# Design review: a minibinder against a Nostocales Toprim domain-containing protein

The target was a Toprim domain-containing protein from Nostocales.

Target sequence: MGYALGTKRTKGWFYFYLGGKPTDEIHSCVLCKSPIDALSCGALGIAANSGMPQTRMMFLAVDSPKSLPLDFLSKVRAITVACSHDDMGRSMAQAIKELLPHSNIVQPQALDWNAELLQYSRQEKVRLQEAEKKKNRGLER

Starting binder sequence: SARLLAIIILVEYGLKAGTIEEMIPFVKIVINSGHRDLYEELLKALENNDKEKVRKVLEKLKKAEEAEQ

The predicted pose of the binder on its target:
């Protein structure tokens, strides 16, 4: 489990886990600017894969690159920097990349990850409705 | 809202994976963002490990999300 918002305010960390088993070693970490962005990234990943990740993933929200737990993160195999689609998000992502060169930057197509989740959900709803219509027309024959 | 949709997805797949205890922190992230009565009901069901009640509240959350559309 992760910390509740504000339980580690002096460090600026909030995190949670998804996928695998609770006892599994952390395979990857997704870095976000806020707990809400992290929640959206986690939900988007689950929806896009139609299931929980099979490896243990950590989602970590920090308010600045200065607050990053670098000793811990340098040991994680895969780090994704999930930045906002704006100048502030890109600047923060580049700062994190300088501190963690093995990380990979991923940007949403929408303005932020919350908007990305909503857009994905609308697109999936349309796709499923079209598939249902085709199935029903086939059965009528 | 994105928050409501995220909770629906996370809780639904958490039920399927048998990991509903891990969902408690997610509800606490969003509990003050609207739909508080539903989120409080969900939180109680999760804390009691009451999977049937979690399913019932999830259906209410889905209806609330549809109404927002």
């Amino acid at each position: 489990m992760g910390y509740a918002l504000g339980t580690k305010r002096t460090k600026g960390w909030f995190y949670f886990y998804l996928g695998g088993k609770p006892t599994d070693e952390i395979h990857s970490c997704v870095l976000c600017k806020s707990p809400i962005d992290a929640l959206s990234c986690g939900a988007l990943g689950i929806a896009a894969n139609s299931g929980m990740p099979q490896t243990r993933m950590m989602f970590l929200a920090v308010d600045s690159p200065k607050s990053l737990p670098l000793d811990f993160l340098s040991k994680v195999r895969a780090i994704t920097v999930a930045c906002s689609h704006d100048d502030m998000g890109r600047s923060m992502a580049q700062a994190i990349k300088e501190l963690l060169p093995h990380s990979n930057i991923v940007q949403p197509q929408a303005l932020d990850w919350n908007a990305e989740l909503l857009q994905y959900s609308r697109q999936e709803k349309v796709r499923l409705q079209e598939a249902e219509k085709k199935k029903n027309r086939g059965l009528e024959r | 809202s994105a928050r409501l949709l995220a909770i629906i997805i996370l809780v639904e797949y958490g039920l399927k994976a048998g990991t509903i205890e891990e969902m408690i922190p997610f509800v606490k992230i969003v509990i003050n963002s609207g739909h508080r009565d539903l989120y409080e009901e969900l939180l109680k069901a999760l804390e009691n490990n009451d999977k049937e009640k979690v399913r019932k509240v999830l259906e209410k959350l889905k209806k609330a999300e549809e109404a927002e559309q």

Every structure and binding effect described here was computed rather than measured.

## Glu22Asp

Glu22Asp in the binder produced looser predicted binding than the starting sequence, which served as the first template. Glu22, on helix 2, had formed a salt bridge with target Arg56 and rested against Met1. Aspartate kept the charge but made no stable contact, probably because its shorter side chain fell out of reach in this pose.

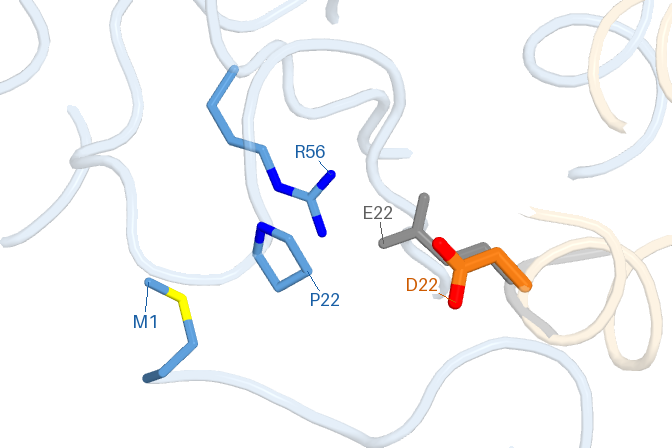
Glu22Asp is shown with target Met1, Pro22 and Arg56, with the old side chain gray, the new one orange and target residues blue. Each close-up shows one of several predicted models, with close polar atoms joined by dashes; the text counts only contacts that most of the models share.

## Tyr13Phe, Glu22Val and Ile29Val

With Tyr13Phe, Glu22Val and Ile29Val together, predicted binding suffered badly. In the template, Tyr13 on helix 1 lay against target Ile46, Ser50 and Gly51, while Ile29 on helix 2 met target Phe14 and Ile36. The design could not be placed reliably. Valine could not have kept the Arg56 salt bridge, but its share of the loss was not isolated.

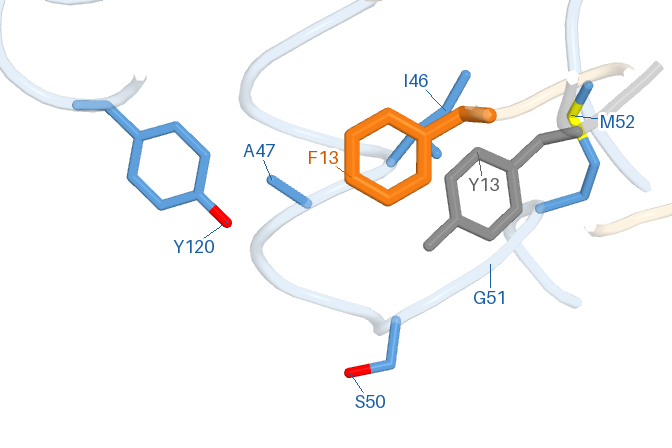
Tyr13Phe is shown with target Ile46, Ser50, Gly51 and Met52.

## Tyr13Gly

The Tyr13Gly design was predicted to bind more avidly than the template, and replaced it. Glycine gave up the ring's contacts with target Ile46, Ser50 and Gly51, and only grazed Ile46 and Met52. Lost contacts did not explain the gain, though removing a bulky ring may have let helix 1 settle more favorably.

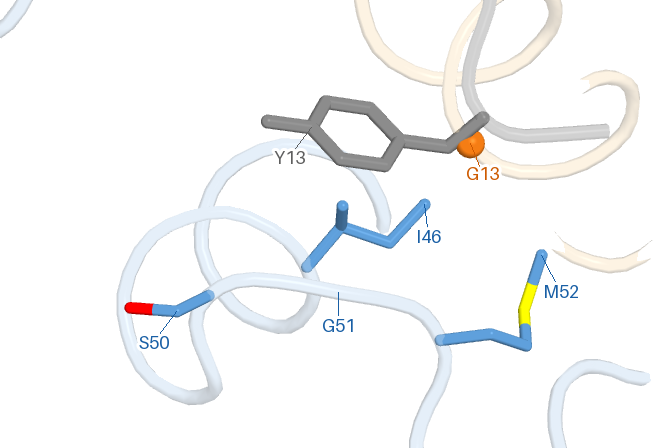
Tyr13Gly appears with target Ile46, Ser50, Gly51 and Met52.

## Leu10Ala, Glu22Gln and Phe26Trp

Combining Leu10Ala, Glu22Gln and Phe26Trp hurt modelled binding severely. Binder Leu10 had nestled among target Leu18, Leu39, Gly42 and Ala43, whereas alanine merely brushed Ile46 and Met52. Gln22 traded the salt bridge for a hydrogen bond to the backbone of target Gly19. Trp26 kept phenylalanine's target partners, Phe16, Leu18 and Leu39, and added Gly42, while binder Met23 reached target Met52. These additions apparently could not replace the lost packing and charge pairing.

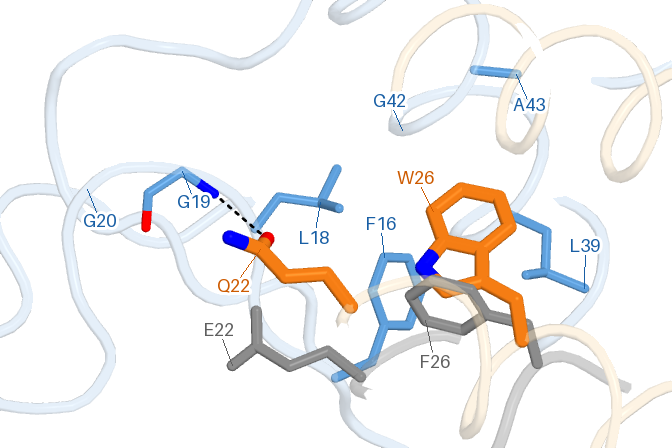
Phe26Trp and Glu22Gln appear with target Phe16, Leu18, Gly19, Leu39 and Gly42.

## Ala6Glu

Ala6Glu produced far looser computed binding than the template. Ala6 on helix 1 had sat against target Leu39, and the glutamate design had no dependable placement. A larger, charged side chain was probably hard to accommodate against that nonpolar surface.

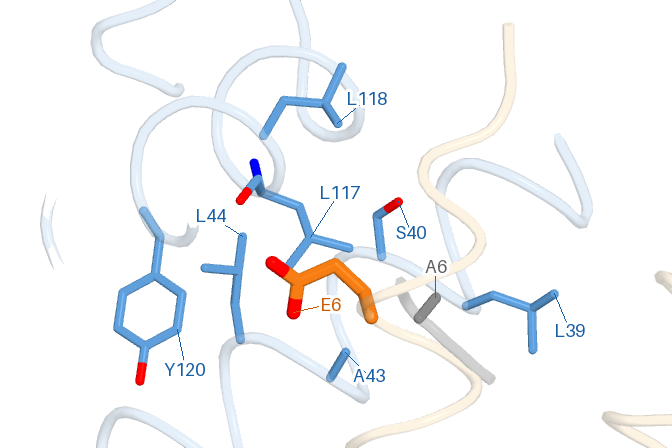
Ala6Glu is laid onto the template's pose, with target Leu39, Ser40, Ala43 and Leu117.

## Arg3Met

With Arg3Met, predicted binding was essentially unaffected, and the template was retained. Arginine, near the start of helix 1, had leaned on target Ile36. Methionine kept that contact and added Leu39, so neither the positive charge nor the extra packing appeared decisive.

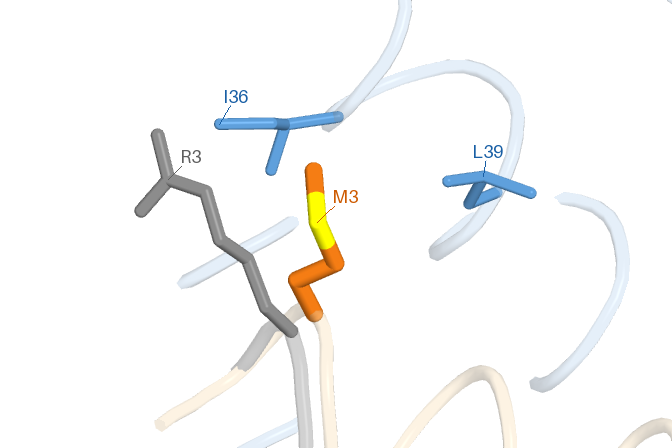
Arg3Met is shown with target Ile36 and Leu39.

## Glu22Asp, Phe26Val and Ile29Gly

The design carrying Glu22Asp, Phe26Val and Ile29Gly was expected to bind more avidly than the template, and all three substitutions were carried forward. Val26 held target Phe16 and Leu39 but released Leu18. Gly29 only skimmed target Phe14, where isoleucine had engaged Phe14 and Leu39. Binder Pro25 gained contact with target Phe16, and Asp22 formed the Arg56 salt bridge it had missed earlier. Smaller side chains may have let helix 2 sit within aspartate's reach of Arg56, although no substitution could be credited alone.

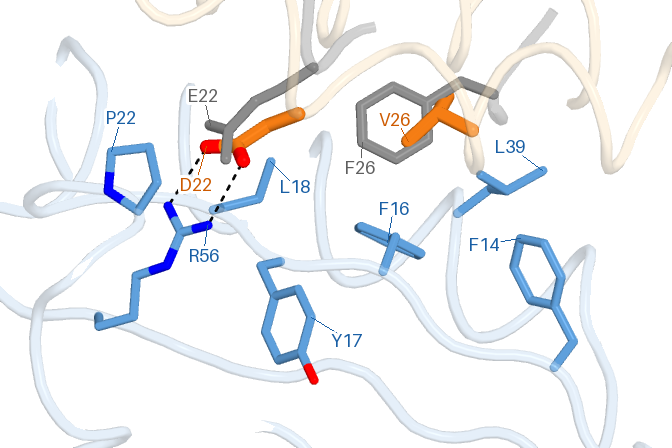
Phe26Val and Glu22Asp appear with target Phe16, Leu18, Leu39 and Arg56.

## Ala6His, Ile9Leu and Met23Ala

Binding was modelled for Ala6His, Ile9Leu and Met23Ala, which together hurt it greatly. His6 retained target Leu39 and hydrogen-bonded to Ser40. Leu9 kept target Ala43 but lost Ile46, and Ala23 lost methionine's faint contacts with target Tyr17 and Leu18. Binder Ala2 also left target Asn114, and binder Leu10 left Leu39 and Gly42, suggesting that helix 1 had shifted.

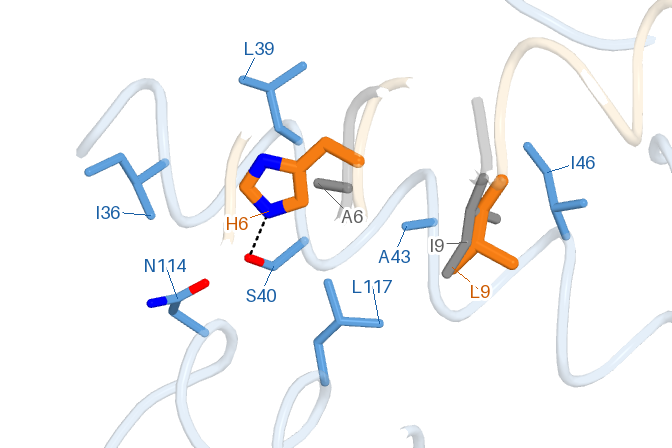
Ala6His and Ile9Leu appear with target Leu39, Ser40, Ala43 and Ile46.

## Glu21Lys

Glu21Lys produced predicted binding comparable to the template's and was not kept. Glu21 on helix 2 had only grazed target Pro22, and lysine found no lasting partner. The charge reversal probably mattered little at the edge of the interface.

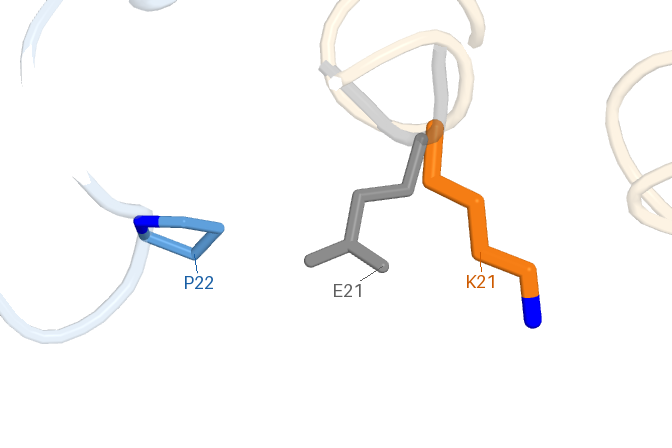
Glu21Lys is shown with target Pro22.

## Val26Ala

With Val26Ala, computed binding hardly changed, and valine stayed. Alanine made only light contact with target Phe14, Phe16 and Leu39, in place of valine's packing against the latter two. Binder Leu10 newly reached Phe16, which may have compensated.

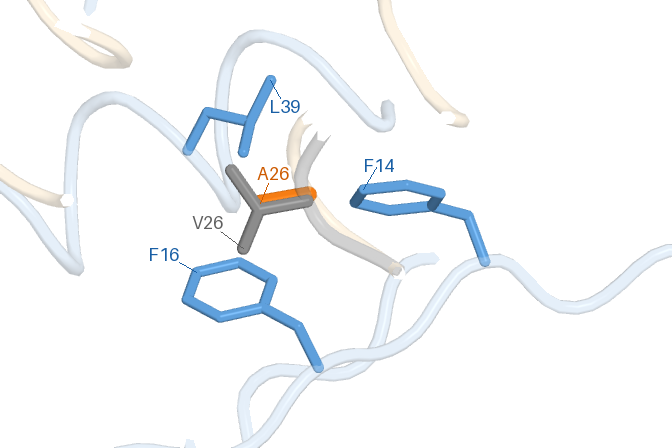
Val26Ala appears with target Phe14, Phe16 and Leu39.

## Leu5Arg, Leu10Phe and Ala17Leu

The Leu5Arg, Leu10Phe and Ala17Leu design was predicted to bind far less avidly than the template. Along helix 1, Leu5 had met target Leu117, Leu10 the patch around target Leu39, and Ala17 target Met52. No credible arrangement emerged for the new design. Added bulk or charge may have disrupted this nonpolar face, but the causes could not be separated.

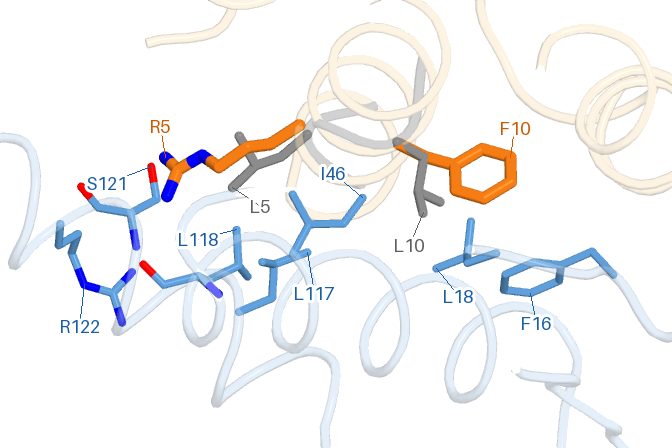
Leu10Phe and Leu5Arg are laid onto the template's pose, with target Phe16, Leu18, Leu117 and Ser121.

## Gly29His

Gly29His neither helped nor hurt modelled binding appreciably, so glycine remained. Histidine lay against target Phe14 and Pro35, where glycine had scarcely reached Phe14, but binder Pro25 lost target Phe16. The gain and loss may have offset each other.

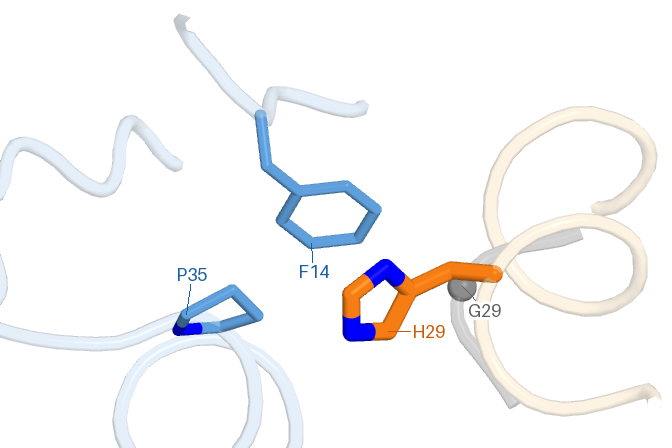
Gly29His is shown with target Phe14 and Pro35.

## Ala2Tyr, Arg3Trp and Ala6Tyr

Ala2Tyr, Arg3Trp and Ala6Tyr produced much looser predicted binding than the template. Tyr2 retained target Asn114 and Leu118, and Trp3 added target Leu39 to its Ile36 contact. Tyr6 spread from target Leu39 to Ile36 and Leu117, and hydrogen-bonded to Asn114. These richer contacts did not account for the decline; crowding by the aromatic rings was one possibility.

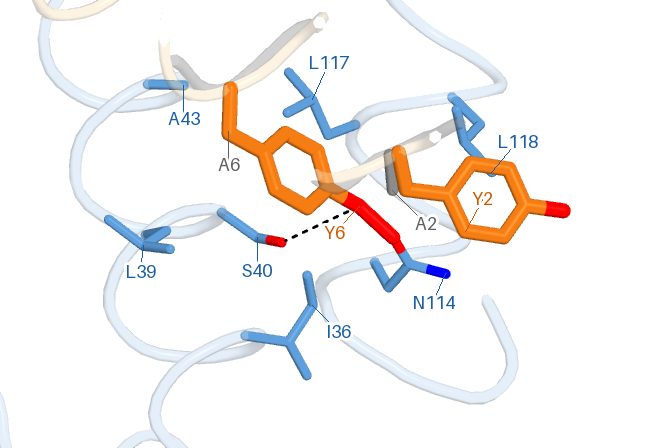
Ala6Tyr and Ala2Tyr appear with target Ile36, Leu39, Asn114, Leu117 and Leu118.

## Ala2Val, Leu5Val and Leu10Phe

With Ala2Val, Leu5Val and Leu10Phe, computed binding suffered heavily, leaving no trustworthy model of the complex. The original residues had engaged target Asn114 and Leu118, Leu117, and the Leu39 patch, respectively. Phenylalanine may have fitted that patch poorly, while the beta-branched valines could also have weakened helix 1.

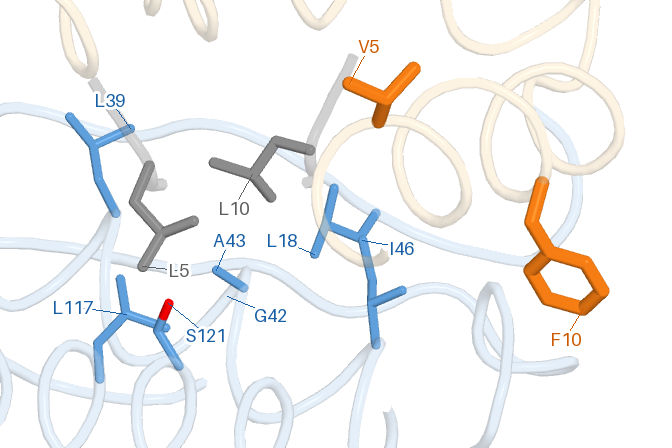
Leu10Phe and Leu5Val are laid onto the template's pose, with target Leu18, Leu39, Ala43 and Leu117.

## Glu21Arg

The Glu21Arg design was expected to bind about as well as the template and was not adopted. Like lysine, arginine lost the glancing contact with target Pro22 and established no other, again suggesting a peripheral position.

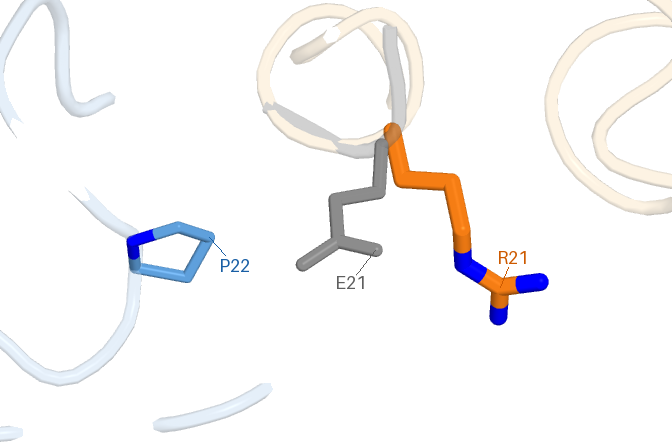
Glu21Arg appears with target Pro22.

## Asp22Ser

Binding was computed for Asp22Ser, which hurt it. The short, neutral serine lost the salt bridge to target Arg56 and only brushed Tyr17. Binder Pro25 also left target Phe16, but that loss had been tolerated with Gly29His, making the missing charge pair the likelier cause.

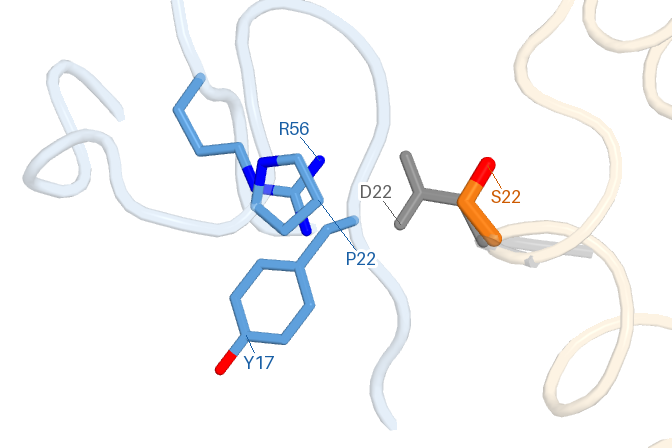
Asp22Ser is shown with target Tyr17, Pro22 and Arg56.

## Leu5Gln

Leu5Gln produced roughly equivalent predicted binding, and the template stood. Glutamine preserved leucine's contact with target Leu117 and added packing and a hydrogen bond with Ser121. The polar gain may have balanced the reduced hydrophobicity.

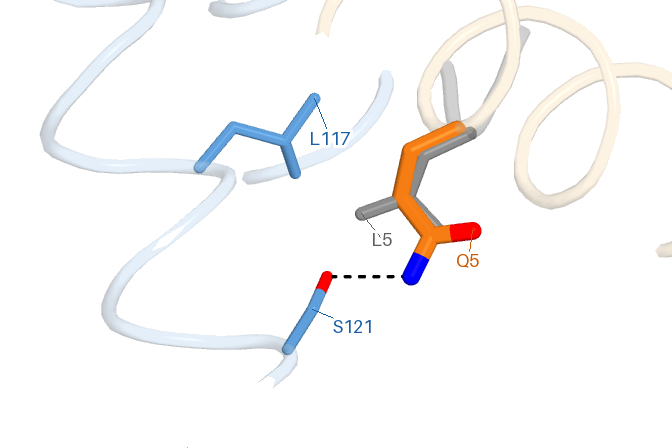
Leu5Gln appears with target Leu117 and Ser121.

## The final design and what the predictions favored

The best design carried Tyr13Gly, Glu22Asp, Phe26Val and Ile29Gly. It was predicted to bind far better than the starting sequence, with a confidently modelled interface.

Final binder sequence: SARLLAIIILVEGGLKAGTIEDMIPVVKGVINSGHRDLYEELLKALENNDKEKVRKVLEKLKKAEEAEQ

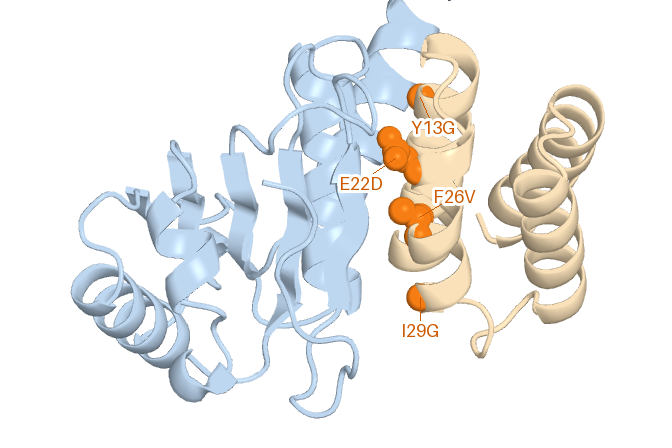
The final complex is shown with the target pale blue, the binder pale orange and side chains that differ from the start as orange spheres.

On helix 1, the predictions favored a compact nonpolar face: Ala6 against target Leu39, Ile9 against target Ala43 and Ile46, and Leu10 among target Leu18, Leu39, Gly42 and Ala43. Binder Ala2, Leu5 and Ala17 extended this face, and Gln69 at the binder's end hydrogen-bonded to target Lys125. Glycine was preferred to tyrosine at position 13. Every design that enlarged Ala6 or replaced Leu10 fared much worse, making both changes worth avoiding, although only Ala6Glu was tested alone.

On helix 2, they favored an acidic residue at position 22 that could reach target Arg56. Aspartate did so in the design that also had smaller residues at 13, 26 and 29. Valine or alanine sufficed at 26, and glycine or histidine at 29. Elsewhere, methionine at 3, glutamine at 5 and a positive charge at 21 were tolerated. Overall, the predictions favored preserving the salt bridge and the fit around target Leu39 over adding bulky side chains for extra contacts.